# Changing an antibody interface against a DUF1801 domain-containing protein

The starting design is an antibody Fv that rests across a helix, several strands and adjoining loops of a DUF1801 domain-containing protein.

Target: MPEPYRAMGERLHALIMGAALALQPALWYGMPAYRKDGAVVMFFRADEYMTFGLTEKANLALEEDAPHQLRPSSWFFNTLDEATEAALEAIVRRAAS

Starting design: VH: EVQLVQSGAEVKEPGSSVKVSCKASGGTFSRSYFSWVRQAPGQGLEWMGVILPWLGIKNYAQKFQGRVTITADESTTTVYMELSSLRSDDTALYYCARMQRVGGHSPFGPVWFDPWGQGTLVTVSS VL: AIRMTQSPSSLSASVGDRVTITCRASQSVEGGLNWYQQKPGKAPKVLIYGADKLQSGVPSRFSGSGSGTDFTLTISRLQPEDFATYYCQQGAQTPYSFGGGTKVEIK

In silico complex, binder last:
Amino acid sequence: MPEPYRAMGERLHALIMGAALALQPALWYGMPAYRKDGAVVMFFRADEYMTFGLTEKANLALEEDAPHQLRPSSWFFNTLDEATEAALEAIVRRAAS
Amino acid sequence: EVQLVQSGAEVKEPGSSVKVSCKASGGTFSRSYFSWVRQAPGQGLEWMGVILPWLGIKNYAQKFQGRVTITADESTTTVYMELSSLRSDDTALYYCARMQRVGGHSPFGPVWFDPWGQGTLVTVSS
Amino acid sequence: AIRMTQSPSSLSASVGDRVTITCRASQSVEGGLNWYQQKPGKAPKVLIYGADKLQSGVPSRFSGSGSGTDFTLTISRLQPEDFATYYCQQGAQTPYSFGGGTKVEIK
């Protein structure tokens, strides 16, 4: 796995495991994945960029009074800076709740 | 040309443990998740577990939970499977296999085993 | 765990016959189903990955179909070298699992 994505993957894994203690790590379609009560709720992939995603089993609650029914479930990024890390941590905590 | 070369055959007493090694060469340990699969004489294939060395993620089949330990050493590009509390029905050919997947962003991409090691016969004497 | 039910457990067929082997998953694996051939004394060899994609070097008489829970391996014109045991395997999620195998005997 090419740098810097190897290091970003290690940091993202630690972030997920630290933010959501009930999750059990697994592999899902060849991706690092995280189960809650036996169901995969989130995953990531390190290719030419980082992909972080949620499944329909995650807590995908809409913002209150959203004018639409869309629920965000995946994000792409090339760097794991402090702001990105903080945003991902919030998403992880909410998705795992 | 990735090759997986396993350690040699072992004869073990009941109640003991065995640790089988699987060295990956000619390839990319960094693309690296590995499974162990066993096959008792005349029987089918039985998946035992997987390791992703990069993140330390391990999953074991329920039947082996508590008795199997899969580990990896990136510096030597070697994976290990240790099975404890051996009994006669653990006599089998033990394979390591590297997992493959198609690239892309779809979470539904296929994952399969290629290549396989040559197998390690573990015989548990009765 | 996802249980894989493979049928038949064995069959006998003549050279030239069309052979069909089925595999059913206890829950959807989408297209994450693979097929392997194993000959005595050898490690398994992947034939079909992702339900219907033929591995390089595998003869075109082998084909796969299906999605979700029901999958089929077909050998359109059985050859003497196709005497082997065939396994399906789900690679959708851990714990991974194999079907029980189908032993194909010539005649």

All structures and binding outcomes here are computed by a model rather than measured. Numbering is sequential along each chain, without an antibody numbering scheme.

In CDR-H2, heavy-chain W54, L55 and I57 cover the region where the target helix carrying R6, G9, E10 and H13 meets strand residues P32 and F44. CDR-H3 hydrogen-bonds through its backbone to target R45 and reaches the target loop at Y29 and G30. CDR-L3 forms backbone hydrogen bonds with target L27 and Y29 and also contacts target R35. This design is the first lead.

## 1. Heavy-chain R31D

With heavy-chain R31D in CDR-H1, the model rates the mutant more likely to bind than the starting design. Arginine only grazes target M1, whereas aspartate lies against it and hydrogen-bonds to its backbone. Heavy-chain S30 gives up its own bond there, and heavy-chain R101 loses packing against target R45. A short, acidic side chain plausibly suits the target's amino terminus better than a long, basic one. The mutant becomes the current lead.

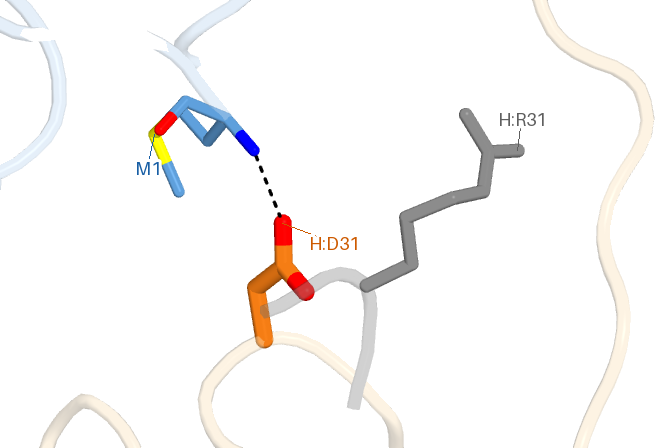
Heavy-chain R31D beside target M1, with the old side chain gray, the new one orange and the target blue. These views use one predicted model apiece and draw its polar contacts as dashes; the text follows the consensus of the predictions, so the two can differ.

## 2. Heavy-chain G109T

Heavy-chain G109T, in CDR-H3, leaves the predicted likelihood of binding about the same. Threonine, like glycine, only brushes target Y29. Some contacts disappear elsewhere, including that of heavy-chain V111 with target Y29, at no evident cost. The change is not kept.

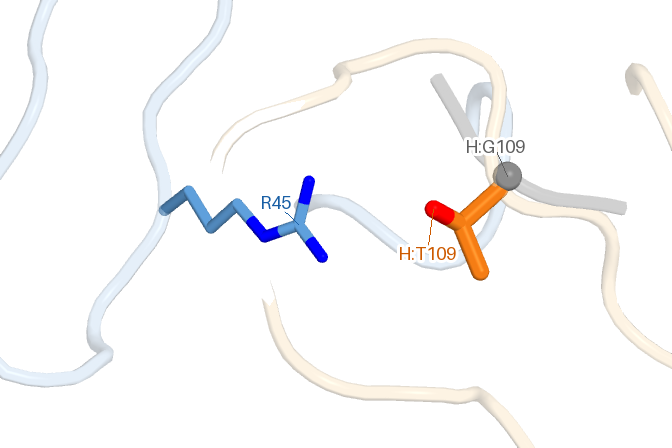
Heavy-chain G109T, shown with target R45.

## 3. Heavy-chain L55Y and light-chain V29S

Pairing heavy-chain L55Y with light-chain V29S makes binding far less likely, by the model. In the current lead, the leucine nestles among target E10, H13, P32 and F44, while the CDR-L1 valine hardly reaches target Y29. The mutant cannot be placed reliably. Tyrosine may be too bulky for the leucine's site, but the changes are not tested separately. Both are dropped.

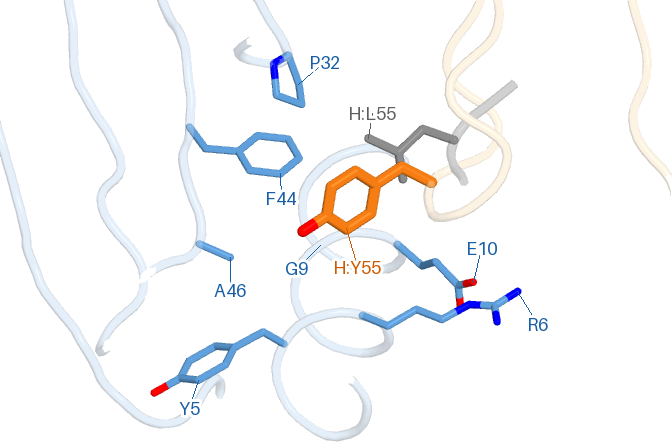
Heavy-chain L55Y among target residues including E10, P32 and F44.

## 4. Heavy-chain W54L

The model finds heavy-chain W54L far less likely to bind than the current lead. Tryptophan spreads over target M1, R6, G9, E10 and F44 and hydrogen-bonds to the backbone of target R6. The mutant has no dependable modelled position, but leucine lacks both the broad ring and its NH donor, which probably explains the loss. Tryptophan stays.

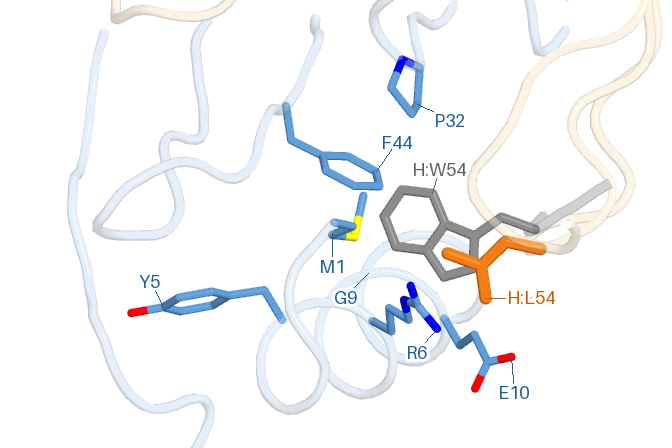
Heavy-chain W54L with target residues including M1, R6, E10 and F44.

## 5. Heavy-chain S30N, S106A and P107W

Together, heavy-chain S30N, S106A and P107W make little difference to the modelled chance of binding. In CDR-H1, asparagine replaces serine's hydrogen bond to target R6 with simple packing. In CDR-H3, alanine keeps the backbone bond to target R45, while tryptophan exchanges proline's contact with target M31 for target F43, T51, S74 and F76. Losses elsewhere, including heavy-chain Y33 packing against target G30, may offset this wider reach. The current lead stands.

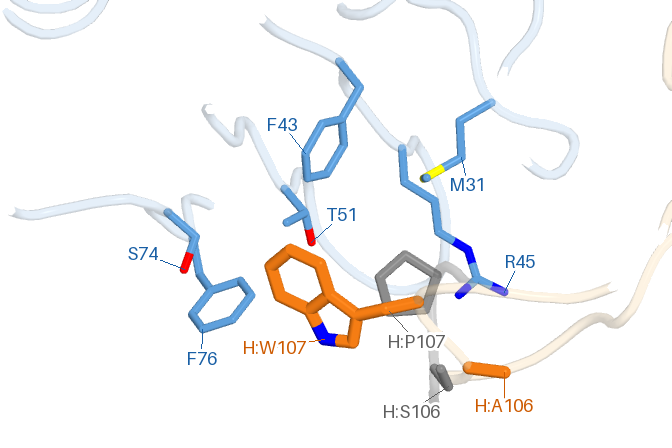
Heavy-chain P107W and S106A with target M31, F43, R45, T51, S74 and F76.

## 6. Heavy-chain L55F and G103V

A mutant carrying heavy-chain L55F and G103V is far less likely to bind, by the model, and is set aside. No trustworthy arrangement emerges. Phenylalanine is hydrophobic like leucine, but its rigid ring may fit poorly between the target's helix and strands. Alternatively, replacing the glycine, which skims target R45, may strain CDR-H3.

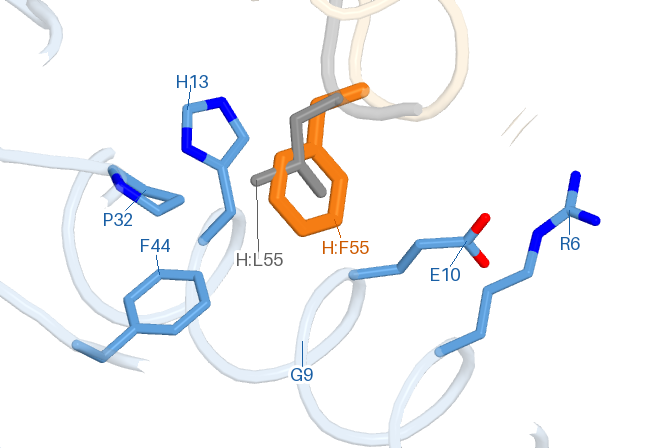
Heavy-chain L55F with target R6, G9, E10, H13, P32 and F44.

## 7. Heavy-chain G109M, light-chain Q93F and T94W

Predicted binding becomes far less likely with heavy-chain G109M plus light-chain Q93F and T94W. In the current lead, the glycine is peripheral, the glutamine touches target W28 and hydrogen-bonds to target R35, and the threonine bonds to target L27 and R35. Large aromatic groups could disrupt this polar network, though the mutant's placement is uncertain and no single change can be blamed. None is kept.

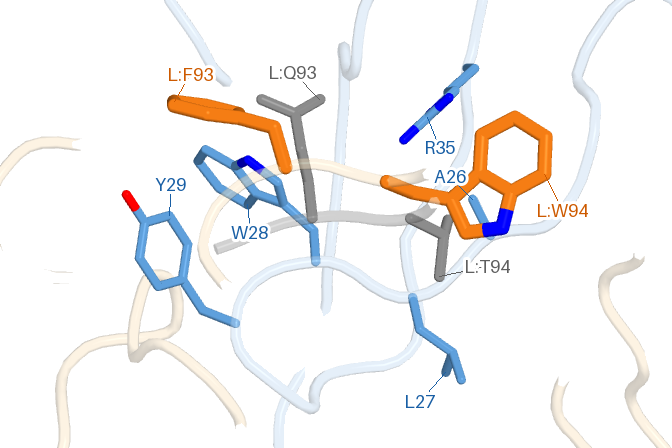
Light-chain T94W and Q93F laid onto the earlier design's pose, with target A26, L27, W28, Y29 and R35.

## 8. Light-chain A92L

Light-chain A92L, in CDR-L3, is more likely to bind, by the model. Leucine retains alanine's backbone hydrogen bond and packing with target Y29. Light-chain E30 gains a hydrogen bond to that tyrosine, while heavy-chain V111 loses contact with it. Light-chain T94 settles against target L27 and gives up a bond to target R35. The larger side chain may seat the target loop better against the light chain. This mutant is now the current lead.

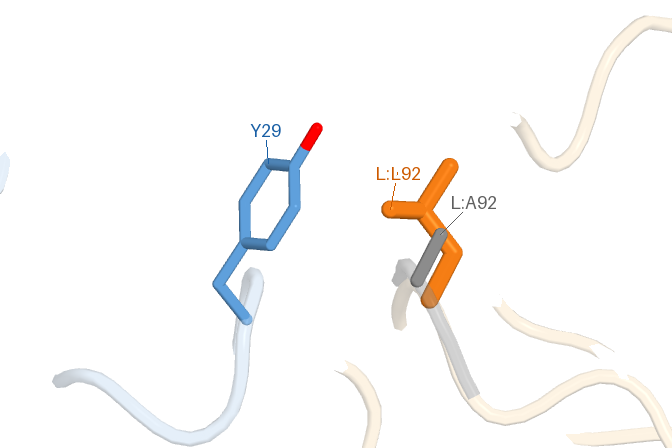
Light-chain A92L beside target Y29.

## 9. Heavy-chain L55V and R101L, light-chain L92F

The model judges the combination of heavy-chain L55V and R101L with light-chain L92F less likely to bind. Valine touches target G9 and E10 but loses leucine's reach to target H13, P32 and F44. Heavy-chain L101 still meets target G30 and removes a positive charge near target R45, and light-chain F92 keeps the contacts with target Y29. The shorter valine is a plausible cause, although it is not isolated. The current lead is retained.

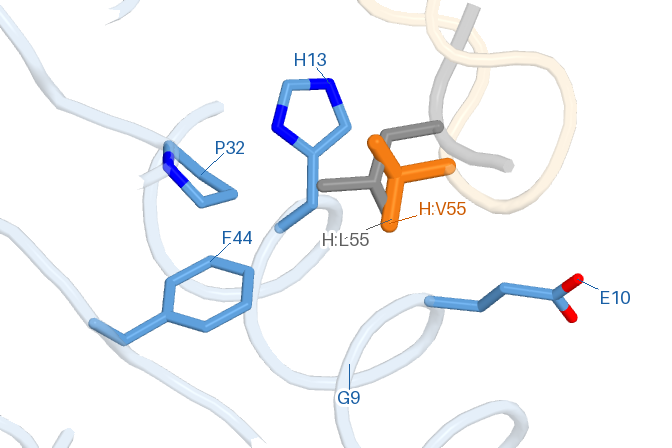
Heavy-chain L55V with target G9, E10, H13, P32 and F44.

## 10. Heavy-chain G109P and light-chain G32Q

Heavy-chain G109P with light-chain G32Q raises the predicted likelihood of binding. In CDR-L1, glutamine lies against target Y29, where glycine makes no steady contact, and light-chain L92 now reaches target W28. The proline scarcely touches the target but may stiffen CDR-H3, which sheds some packing against target G30 and R45. Either change could be responsible, and both pass into the current lead.

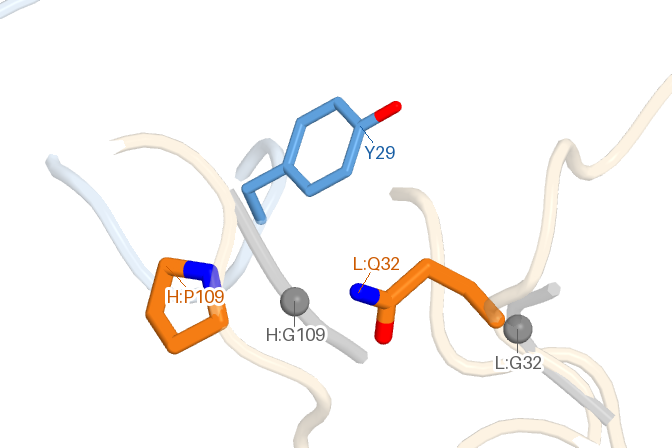
Heavy-chain G109P and light-chain G32Q with target Y29.

## 11. Heavy-chain L52Y

By the model, heavy-chain L52Y in CDR-H2 is about as likely to bind as the current lead. Leucine only grazes target P32, while tyrosine rests on target L27 and P32. Heavy-chain D31 trades packing against target M1 for a salt bridge with target R6, and heavy-chain Y33 loses its bond to the backbone of target G30. Gains and losses may cancel, and leucine stays.

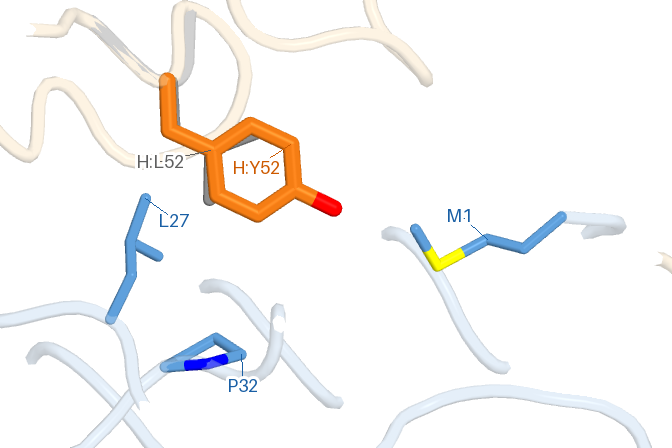
Heavy-chain L52Y with target M1, L27 and P32.

## 12. Heavy-chain W54T

Heavy-chain W54T makes binding far less likely in the model. Threonine still touches target R6 and E10, but loses target M1, G9, F44 and A46, along with the hydrogen bond to the target backbone. As with leucine here, a smaller side chain seems unable to replace the indole spanning helix and strand. The change is discarded.

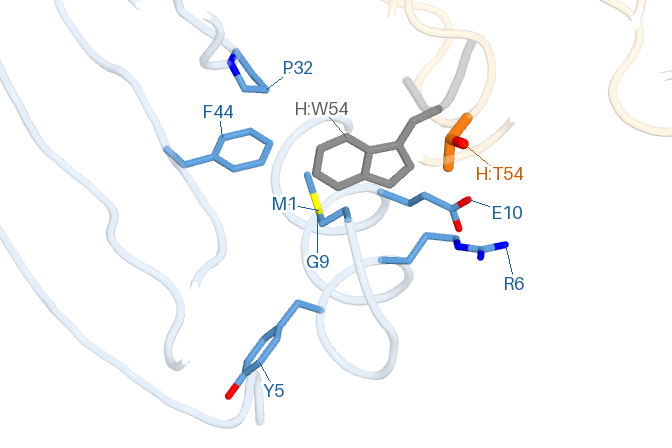
Heavy-chain W54T with target residues including M1, R6, E10 and F44.

## 13. Heavy-chain L55K and F108R, light-chain Q32F

With heavy-chain L55K and F108R and light-chain Q32F, the modelled chance of binding falls sharply, and no reliable complex forms. The heavy-chain changes put charges where leucine meets target P32 and F44 and phenylalanine meets target W28 and Y29. Burying those charges could be costly, though the new light-chain ring might also crowd target Y29. The current lead is unchanged.

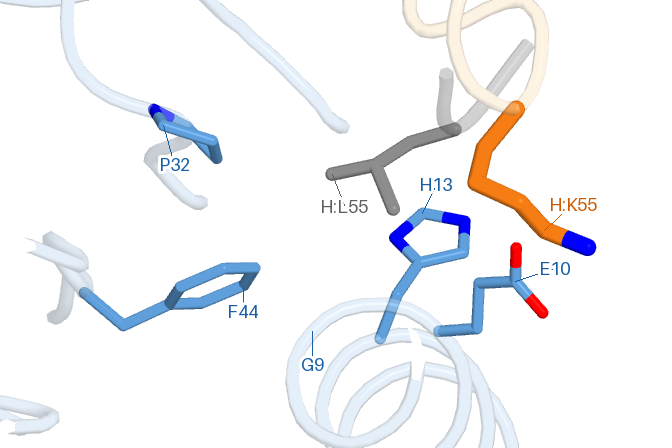
Heavy-chain L55K with target G9, E10, H13, P32 and F44.

## 14. Light-chain Q93E

Light-chain Q93E leaves binding about equally likely, by the model. Glutamate preserves the contact with target W28 and turns the hydrogen bond with target R35 into a salt bridge. The added attraction may be offset by the cost of removing water from a charged group. This mutant does not replace the current lead.

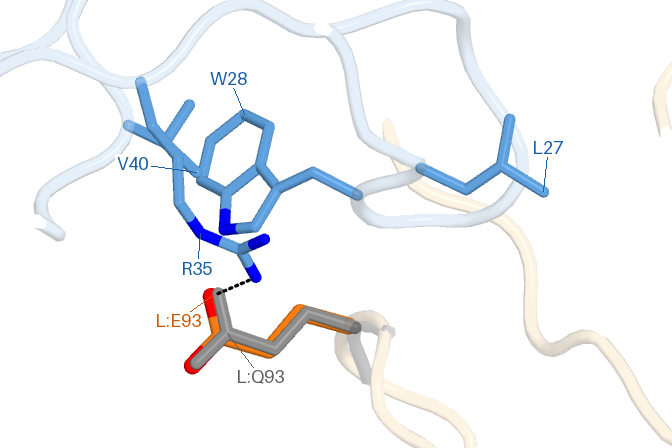
Light-chain Q93E with target L27, W28, R35 and V40.

## 15. Heavy-chain L52Y and light-chain V29I

Combining heavy-chain L52Y with light-chain V29I gives much the same predicted likelihood of binding. Tyrosine makes fuller contact with target P32, while isoleucine, like valine, has no steady target contact. Heavy-chain D31 gains a salt bridge to target R6 and heavy-chain H105 meets target D47. The contacts do not explain why these additions bring no benefit. Neither change is kept.

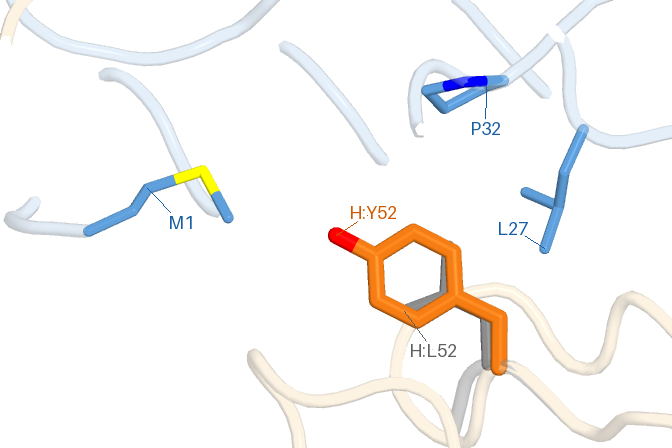
Heavy-chain L52Y, drawn with target M1, L27 and P32.

## 16. Heavy-chain Y33T and S106H, light-chain Q93E

The mutant with heavy-chain Y33T and S106H and light-chain Q93E is more likely to bind, by the model. In CDR-H1, threonine keeps tyrosine's contact with target L27 but loses those with target G30. Histidine maintains the backbone bond to target R45, and glutamate again pairs with target R35. Since light-chain Q93E alone is neutral, the gain probably involves one or both heavy-chain changes, though the contacts do not show how. All three enter the current lead.

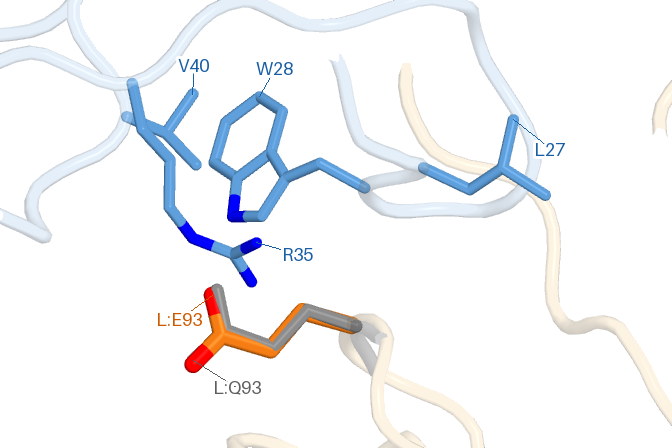
Light-chain Q93E, drawn with target L27, W28, R35 and V40.

## 17. Heavy-chain L52Y, W54T and P107I

The model rates heavy-chain L52Y, W54T and P107I together as far less likely to bind. Tyrosine rests on target P32, threonine again reaches only target R6 and E10, and isoleucine loses proline's backbone bond to target R45. Heavy-chain L55 also parts from target F44. Earlier single changes point to the missing tryptophan as the likely main cause. None of these changes is kept.

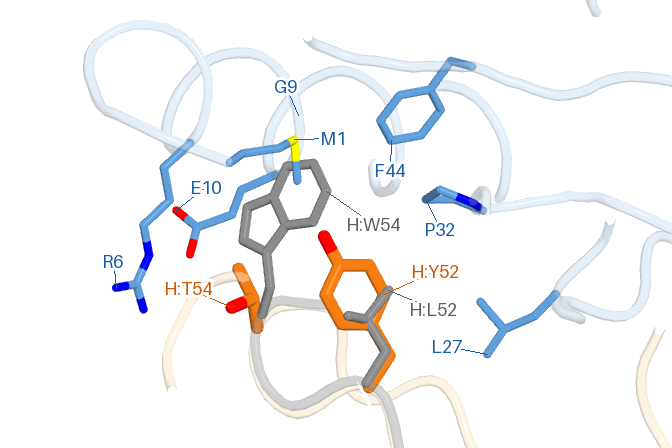
Heavy-chain W54T and L52Y with target residues including R6, E10, P32 and F44.

## The final design and what the target favors

The best design is mutant 16, which carries heavy-chain R31D, Y33T, S106H and G109P and light-chain G32Q, A92L and Q93E. By the model, it is far more likely to bind than the starting design, and its interface is predicted with confidence.

Final design: VH: EVQLVQSGAEVKEPGSSVKVSCKASGGTFSDSTFSWVRQAPGQGLEWMGVILPWLGIKNYAQKFQGRVTITADESTTTVYMELSSLRSDDTALYYCARMQRVGGHHPFPPVWFDPWGQGTLVTVSS VL: AIRMTQSPSSLSASVGDRVTITCRASQSVEGQLNWYQQKPGKAPKVLIYGADKLQSGVPSRFSGSGSGTDFTLTISRLQPEDFATYYCQQGLETPYSFGGGTKVEIK

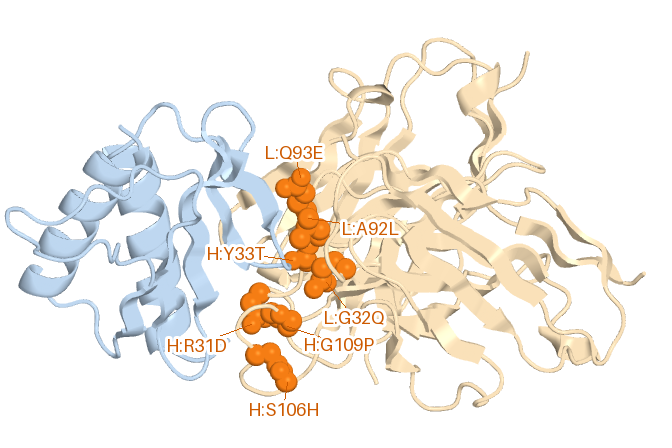
The final complex, with the target pale blue, the binder pale orange and side chains that differ from the start as orange spheres.

The predictions favor a hydrophobic anchor where the target's helix meets its strands. Heavy-chain W54 supplies a broad ring and a hydrogen-bond donor, and both smaller replacements fare far worse. Beside it, heavy-chain L55 appears best left as leucine, although its aromatic, shorter and charged replacements are tested only alongside other changes.

Around target W28 and Y29, the predictions favor close packing, supplied by heavy-chain F108 and light-chain L92 and Q32. Near target R35, they favor polar residues, light-chain Q93 or E93 and T94, and the mutant with aromatics there fares poorly. Beside target M1, they prefer heavy-chain D31 to arginine. The favored design also keeps CDR-H3 backbone bonds to target R45.

Extra aromatic contact at heavy-chain positions 52 and 107 brings no predicted gain in the mutants tried. The modelled improvements come with the CDR-H2 anchor left intact and the other binding loops adjusted around it.